# Designing a nanobody against NlpE

The surface this nanobody covers on its target, the copper resistance protein NlpE from Mesonia, is made of strands and loops. The strands present a mixture of charged, aromatic and aliphatic side chains, while the loops carry several acidic residues alongside nonpolar ones such as leucine and proline.

Target sequence: MKIKILGSILVLFNLLSCNPTSIDYVGVYEGKLPCDGCDEVETKLTLKEDEAYMLYEIYKSSNGNEIKRITGNFEWTDTQDVLVIQQVEALPIYFKIEENRVIQLDPQGKSYSNEQDYILTKIEE

Starting nanobody: QLQLVESGGGLVQAGGSMRLSCAASRNDPLVYMGWHRQAPGKQRELVAKIFYGQTTYADSVKGRFTISRDNTKNTVYLQMNSLKVEDTAVYYCAAATELNPLLYWGQGTQVTVSS

The predicted pose of the binder on its target:
């Protein structure tokens, strides 16, 4: 006897490669990040609930400032509370999400030894 | 700023070989060194890279091209064997430090493979 059963398939799970975070990450984060070839990068990261982002950067140097603005969609990684911004012709940018800040990770998604230098703080109003 | 200087391009017959070199202007640790190419009318594409010590090749060049680097001089090489007309392109060197994700680019060197 084999009337069987369960033909129904839930297909939704094949599209998700990572778990969403439980942290309220939506907002604007600011800080000054280290720079190769300049004095610092004043950085503003906006994260939205539809996984959209805006990354606004001011590269500060004695020869003048350069402004760069990037928008797109980020992806969650297999590491808890870590997101990645993939770029064409640039290395991936990783951020670890915490309650009121994000921490930029290295291009492999690992913490820098000087982690304090890579913090963007969530701003309130 | 990091400057990249390519050398070694030129004209070569199909089936021939050519070696490209790219030297970085600073000795800082580079976490990425690689070769990209752009054929006329096409988008620039990855050819081969070394990223945190791991090599990756585009499928179209596997078995024919070899990337290597000399860490003491921050220099990357591309040995190109069994060249095909389809390999004709401007070849760009690219590199990055771990401080930020931006790639630095060389000016490019033309490789032309004639039949």
């Amino acid at each position: 006897m084999k009337i069987k059963i369960l033909g129904s398939i839930l297909v939704l799970f094949n599209l998700l490669s990572c778990n969403p975070t439980s942290i309220d990450y939506v907002g604007v984060y600011e800080g000054k990040l280290p720079c190769d070839g300049c004095d610092e990068v004043e950085t503003k990261l906006t994260l939205k609930e539809d996984e959209a982002y805006m990354l606004y950067e001011i590269y500060k140097s004695s020869n003048g400032n350069e402004i760069k603005r990037i928008t797109g969609n980020f992806e969650w990684t297999d590491t808890q509370d870590v997101l990645v911004i993939q770029q064409v012709e640039a290395l991936p940018i990783y951020f670890k999400i915490e309650e009121n800040r994000v921490i930029q990770l290295d291009p492999q998604g690992k913490s820098y030894s000087n982690e304090q230098d890579y913090i963007l703080t969530k701003i309130e109003e | 700023q990091l400057q990249l200087v390519e050398s070694g391009g030129g004209l070569v017959q199909a089936g021939g070989s050519m070696r490209l070199s790219c030297a970085a202007s600073r000795n800082d640790p580079l976490v990425y060194m690689g070769w990209h190419r752009q054929a006329p009318g096409k988008q620039r594409e990855l050819v081969a890279k070394i990223f945190y010590g791991q090599t990756t090749y585009a499928d179209s060049v596997k078995g024919r091209f070899t990337i290597s680097r000399d860490n003491t001089k921050n220099t990357v090489y591309l040995q190109m064997n069994s060249l095909k007309v389809e390999d004709t392109a401007v070849y760009y060197c690219a590199a990055a430090t771990e401080l930020n994700p931006l790639l630095y680019w060389g000016q490019g060197t033309q490789v032309t493979v004639s039949s």

All structures and binding outcomes here are predictions, with no experimental measurements behind them. Residues are numbered sequentially along each chain, not by an antibody scheme.

In the starting model, the binder's CDR3 loop supplies most contacts, reaching target residues that include D36, Y59, L91 and Y112. CDR1 approaches target D36 and L91, CDR2 lies against target L91, P107 and Q108, and the framework meets target E89. Each mutant is made from and compared with the reference, the best design so far, which at first is the starting nanobody.

## 1. Position 102

Mutating L to N at position 102, in CDR3, is predicted to improve binding. The leucine rests against target Y59 and K68, whereas the asparagine hydrogen-bonds to both. These target side chains end in polar groups, so a compact, neutral amide probably suits them better than a hydrocarbon. This mutant becomes the reference.

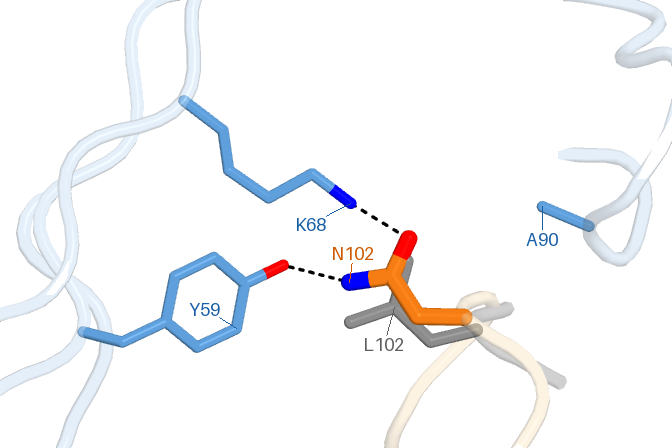
L to N at binder position 102, with the old side chain in gray, the new one in orange, and target Y59, K68 and A90 in blue. Here and below, any dashes link polar atoms that lie close in one sampled model; the text counts only contacts that most of the models share.

## 2. Positions 26, 32 and 51

This mutant combines R to Y at position 26, Y to E at position 32 and F to Y at position 51, and predicted binding is greatly reduced. In the reference, binder R26 forms a salt bridge with target D36, binder Y32 and F51 lie against target L91, and F51 also meets target P107. The mutant cannot be placed reliably on the target. Losing a charge pair or putting a carboxylate beside a leucine could be costly, but the effects cannot be separated. The reference stands.

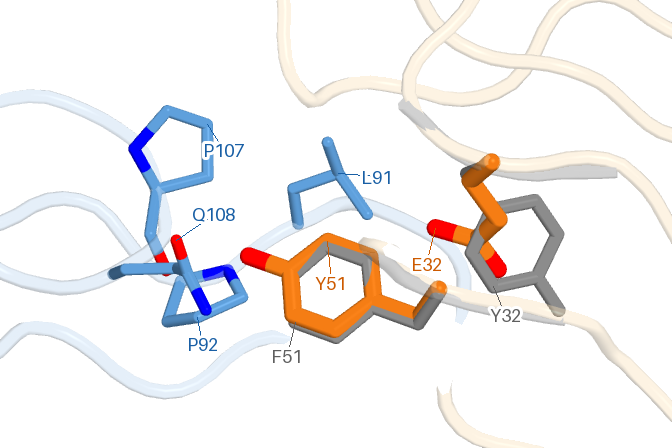
F to Y at position 51 and Y to E at position 32, overlaid on the reference pose near target L91, P92, P107 and Q108.

## 3. Position 104

Changing Y to V at position 104 is predicted to impair binding severely. This CDR3 tyrosine hydrogen-bonds to the backbone and side chain of target D36, while valine, short and without a hydroxyl, makes no lasting contact. Binder R26 also loses its salt bridge. New hydrogen bonds from binder T97 to target D36 and from binder L103 to the backbone of target E89 apparently do not compensate. This reference seems to depend on Y104 to hold D36, and the tyrosine stays.

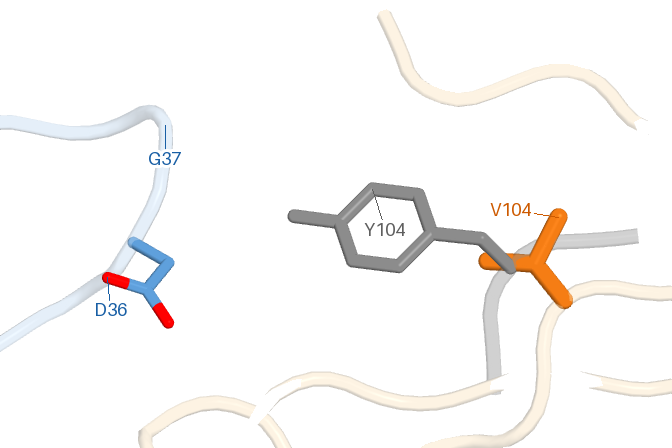
Y to V at position 104, beside target D36 and G37.

## 4. Position 26

With R to H at position 26, predicted binding is sharply reduced. The CDR1 arginine pairs with target D36, but histidine, shorter and mostly uncharged, finds no stable partner. Binder Y52 also loses contact with target P107. The likely lesson is that D36 favors a positive partner, which R26 supplies in this reference. The mutation is dropped.

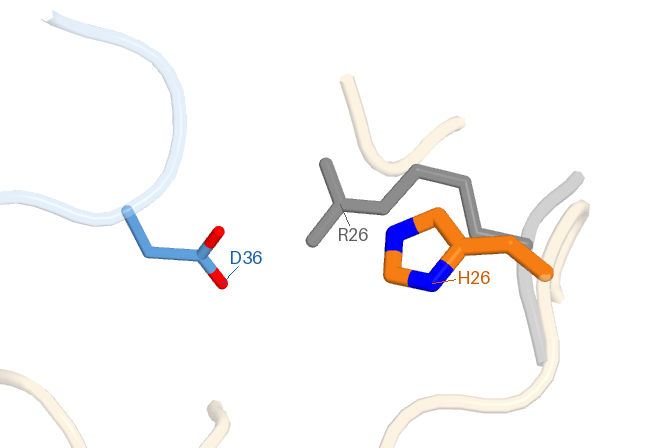
R to H at position 26, with target D36.

## 5. Positions 52 and 102

Together, Y to V at position 52 and N to D at position 102 are predicted to diminish binding greatly. Binder Y52, in CDR2, normally lies on target P107 and Q108, and binder N102 hydrogen-bonds to target Y59 and K68. No dependable model of the mutant complex emerges. Aspartate might seem a natural partner for the lysine, but its effect is entangled with the loss of the ring at 52. Neither mutation is kept.

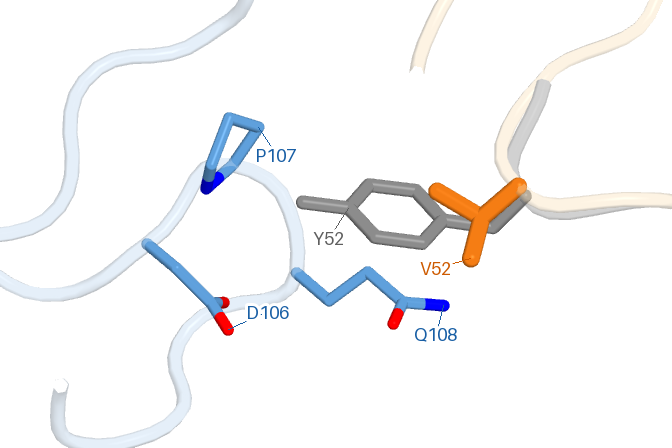
Y to V at position 52, superimposed on the reference pose beside target D106, P107 and Q108.

## 6. Positions 28, 98 and 103

The mutations D to I at position 28, E to G at position 98 and L to S at position 103 are predicted to impair binding heavily. Binder D28 and E98 sit near like charges, target D36 and D106 respectively, so removing them could relieve repulsion. However, E98 also contacts target Y112, and binder L103 covers target E89, A90 and L91. Lost packing or a more flexible CDR3 may outweigh any relief, though the mutant's placement is too uncertain to tell. The reference is retained.

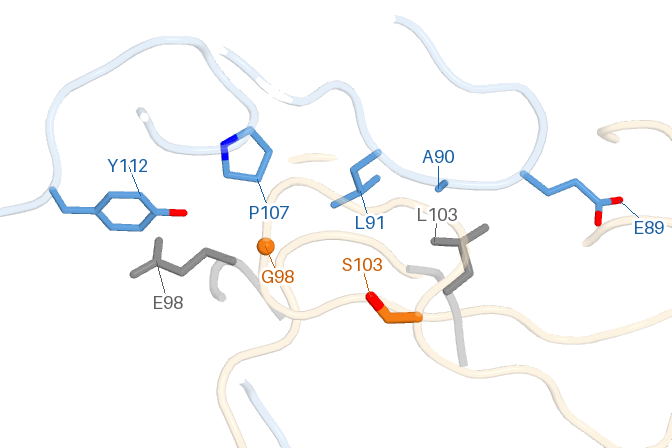
L to S at position 103 and E to G at position 98, laid onto the reference pose with target E89, A90, L91, P107 and Y112.

## 7. Position 52

Mutating Y to I at position 52 is predicted to diminish binding sharply. This change alone leaves the nanobody without a well-defined position on the target. Aromatic rings often stack well on proline, and a branched aliphatic group probably cannot reproduce the tyrosine's fit against target P107 and Q108. The valine in mutant 5 may share that problem. Binder Y52 stays.

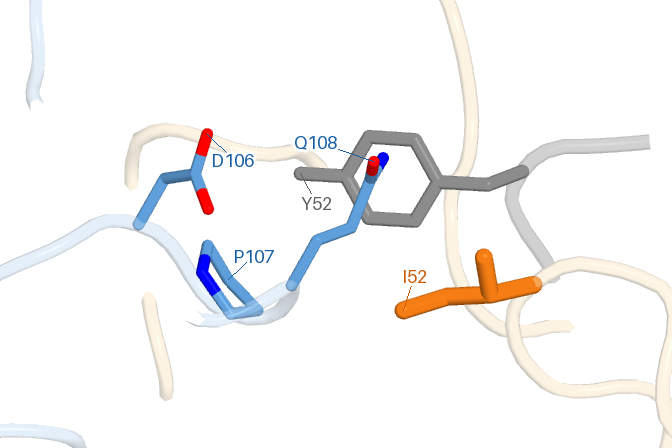
Y to I at position 52, near target D106, P107 and Q108.

## 8. Positions 32 and 99

Combining Y to W at position 32 with L to R at position 99 is predicted to boost binding. In CDR1, tryptophan rests on target L91 just as tyrosine does. In CDR3, the leucine touches target C35, whereas the arginine spreads across target P34, C35, D36 and Y112, adding a salt bridge and backbone hydrogen bonds to D36.

Binder T97 also gains a hydrogen bond to D36, while binder R26 loses its bridge and binder D28 no longer sits close to that charge. Binder E98 loses its backbone hydrogen bond to target Y112. The contacts suggest that R99 takes over as the positive partner of D36, although the mutations are not tested separately. Both enter the reference.

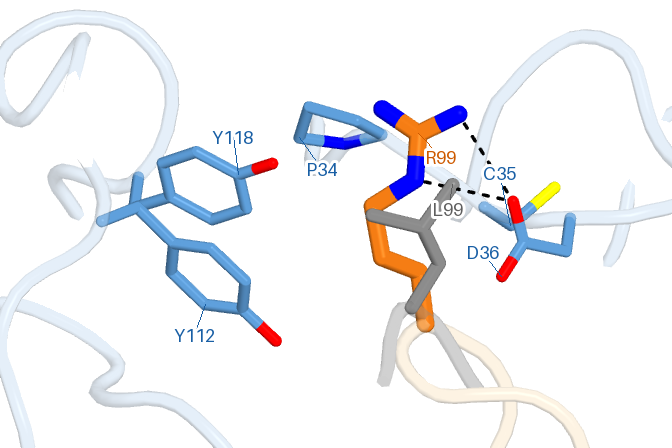
L to R at position 99, among target P34, C35, D36, Y112 and Y118.

## 9. Position 102

After mutation of N to R at position 102, predicted binding is strongly reduced. The asparagine hydrogen-bonds to target Y59 and lies against target K68, but the arginine only grazes Y59. The nanobody shifts, gaining some contacts around target C35 and G37 while losing the salt bridge between framework R44 and target E89. A long, positive side chain is plausibly a poor fit beside the lysine. The reference keeps N102.

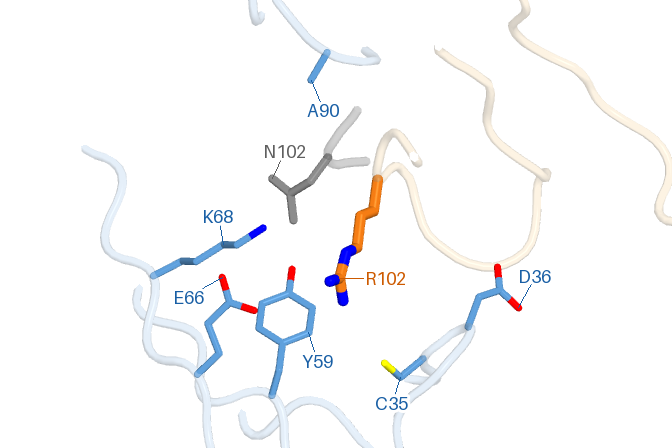
N to R at position 102, with target residues including Y59, E66 and K68.

## 10. Positions 28, 33 and 101

This mutant carries D to I at position 28, M to V at position 33 and P to H at position 101, and predicted binding is improved. Neither CDR1 position has a persistent target contact before or after. In CDR3, histidine preserves the proline's backbone hydrogen bond with target L91 and its contact with target I93, and adds hydrogen bonds to target E57, Y59 and Q87.

A ring that both donates and accepts hydrogen bonds seems well suited to this polar patch, though the other mutations may contribute. Elsewhere, binder E98 regains its bond to target Y112, while binder F51 and R99 lose contact with target L91 and Y112 respectively. All three mutations are carried forward.

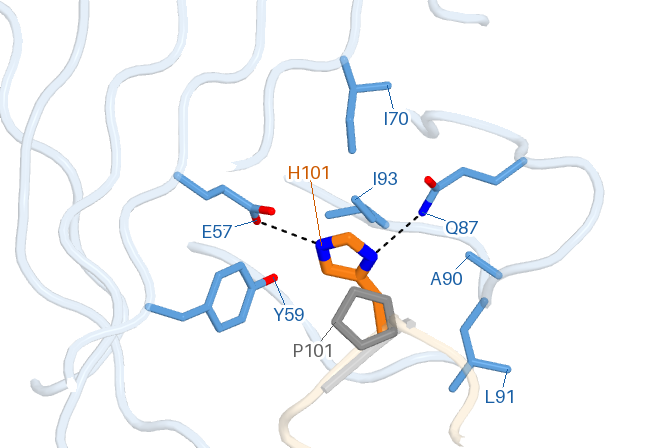
P to H at position 101, with target residues including E57, Y59, Q87, L91 and I93.

## 11. Positions 52 and 97

Pairing Y to N at position 52 with T to R at position 97 is predicted to impair binding greatly. Binder R97 replaces a hydrogen bond to target D36 with a salt bridge, but binder N52 gives up the tyrosine's hold on target P107 and Q108. The bridge from binder R44 to target E89 also disappears. The missing ring is a plausible cause given mutant 7, although R97 may share the blame. Both mutations are discarded.

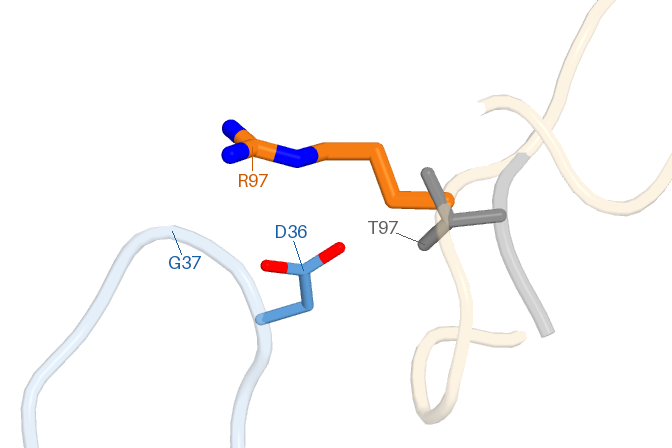
T to R at position 97, next to target D36 and G37.

## 12. Positions 26 and 100

With R to K at position 26 and N to S at position 100, predicted binding is much reduced. Binder R26 now only brushes target G37, and lysine makes no regular contact. Binder N100 hydrogen-bonds to the backbone of target D36, whereas serine merely skims target L91. Neighboring R99 also loses its contact with target P34 and its main-chain pairing with D36. N100 may therefore help position this stretch of CDR3, though an effect of K26 is not excluded. The reference is unchanged.

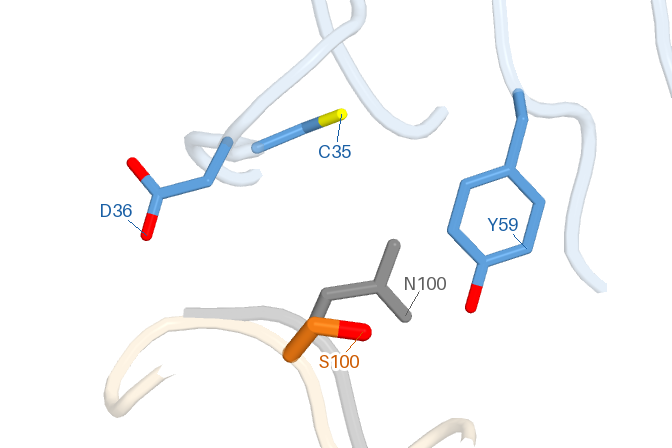
N to S at position 100, with target C35, D36 and Y59.

## 13. Positions 28, 51 and 101

Introducing I to H at position 28, F to M at position 51 and H to L at position 101 is predicted to diminish binding severely. Binder H28 gains contact with target D36, and binder M51 still meets target P107. Binder L101 keeps the backbone bond to target L91 and nestles against target L91, I93 and P107, but cannot hydrogen-bond to target E57, Y59 or Q87. That polar loss is the most evident explanation, though it is not isolated. None of these mutations is kept.

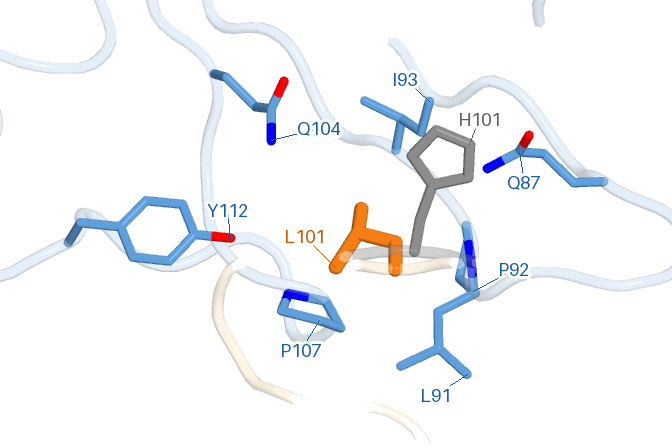
H to L at position 101, with target residues including Q87, L91, I93 and P107.

## 14. Positions 99, 101 and 102

Reverting R to I would be the only new chemistry in this mutant, which combines R to I at position 99, H to P at position 101 and N to L at position 102 and is predicted to impair binding heavily. The mutations remove the side chains that pair with target D36 and hydrogen-bond to target E57, Y59 and Q87, and no reliable bound arrangement is found. Proline and leucine are accommodated in the starting design, so the trouble may lie in I99 or in the combined loss of polar groups. The reference stands.

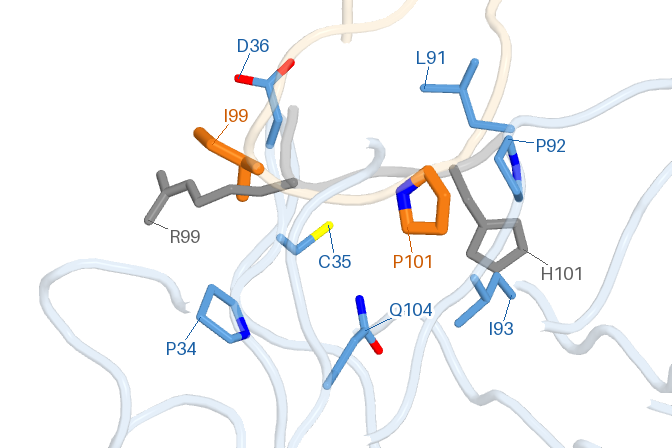
H to P at position 101 and R to I at position 99, with target residues including P34, D36, L91 and I93.

## 15. Position 104

With Y to N at position 104, predicted binding is essentially unchanged. The tyrosine now makes only glancing contact with target D36 and G37, and asparagine has no consistent partner. The contrast with mutant 3 may arise because binder T97, R99 and N100 now hold D36, although the replacement residue also differs. The reference keeps Y104.

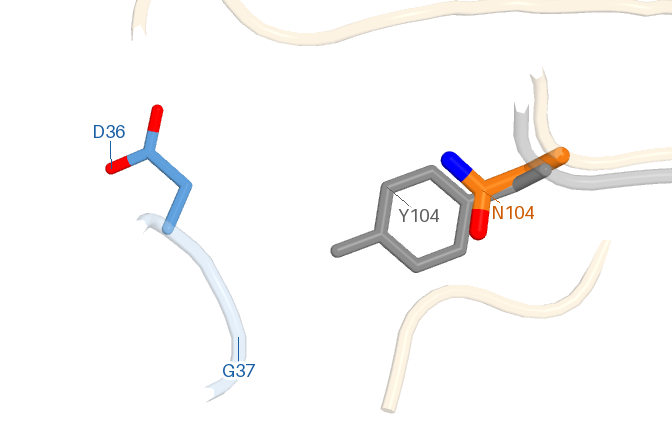
Y to N at position 104, beside target D36 and G37.

## 16. Positions 32, 33 and 55

Mutating W to Y at position 32, V to M at position 33 and T to I at position 55 leaves predicted binding about the same. Either ring at 32 rests on target L91, which binder F51 now touches again, while positions 33 and 55 make no sustained contact. Barring offsetting effects, this supports R99 and H101 as the likelier sources of the gains in mutants 8 and 10. The reference is retained.

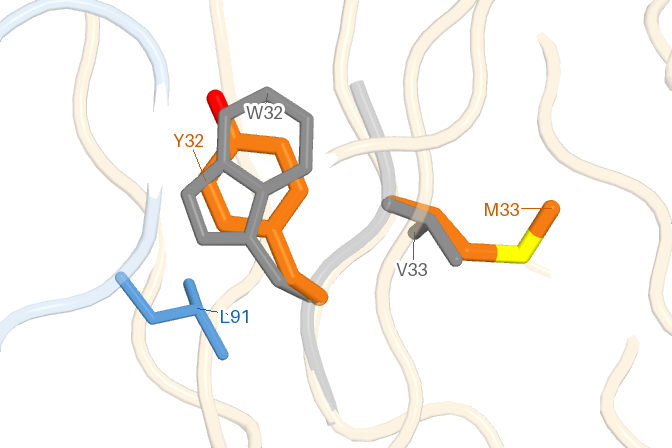
W to Y at position 32 and V to M at position 33, with target L91.

## What the target wants from a binder

The best design is mutant 10, whose predicted binding is greatly improved over the start. It differs from the starting nanobody in carrying I28, W32, V33, R99, H101 and N102.

Final sequence: QLQLVESGGGLVQAGGSMRLSCAASRNIPLVWVGWHRQAPGKQRELVAKIFYGQTTYADSVKGRFTISRDNTKNTVYLQMNSLKVEDTAVYYCAAATERNHNLYWGQGTQVTVSS

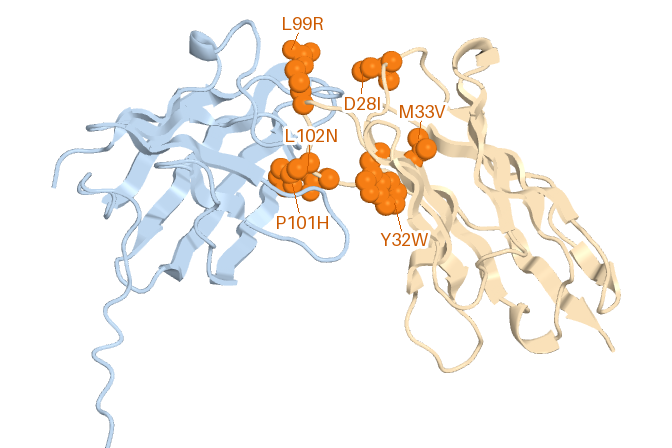
The final complex, with the target in pale blue, the binder in pale orange and the side chains that differ from the start as orange spheres.

The predictions favor a polar CDR3. Target D36 is best served by a positive partner and hydrogen bonds, supplied here by binder R99 with T97 and N100. Histidine at binder position 101 suits target E57, Y59 and Q87, and a compact amide at 102 suits target Y59 and K68.

Around this core, the favored design keeps binder Y52 on target P107 and Q108, with binder F51 alongside, and an aromatic residue at 32 on target L91, where tryptophan and tyrosine appear comparable. Binder R44, L103 and W105 meet target E89, though none is tested alone.

The predictions argue against replacing the ring at binder position 52 with a smaller nonaromatic group, placing arginine at 102, or making 99, 101 and 102 nonpolar together. They also caution against removing a partner of target D36, such as binder R26 or Y104, before other residues have taken over its role.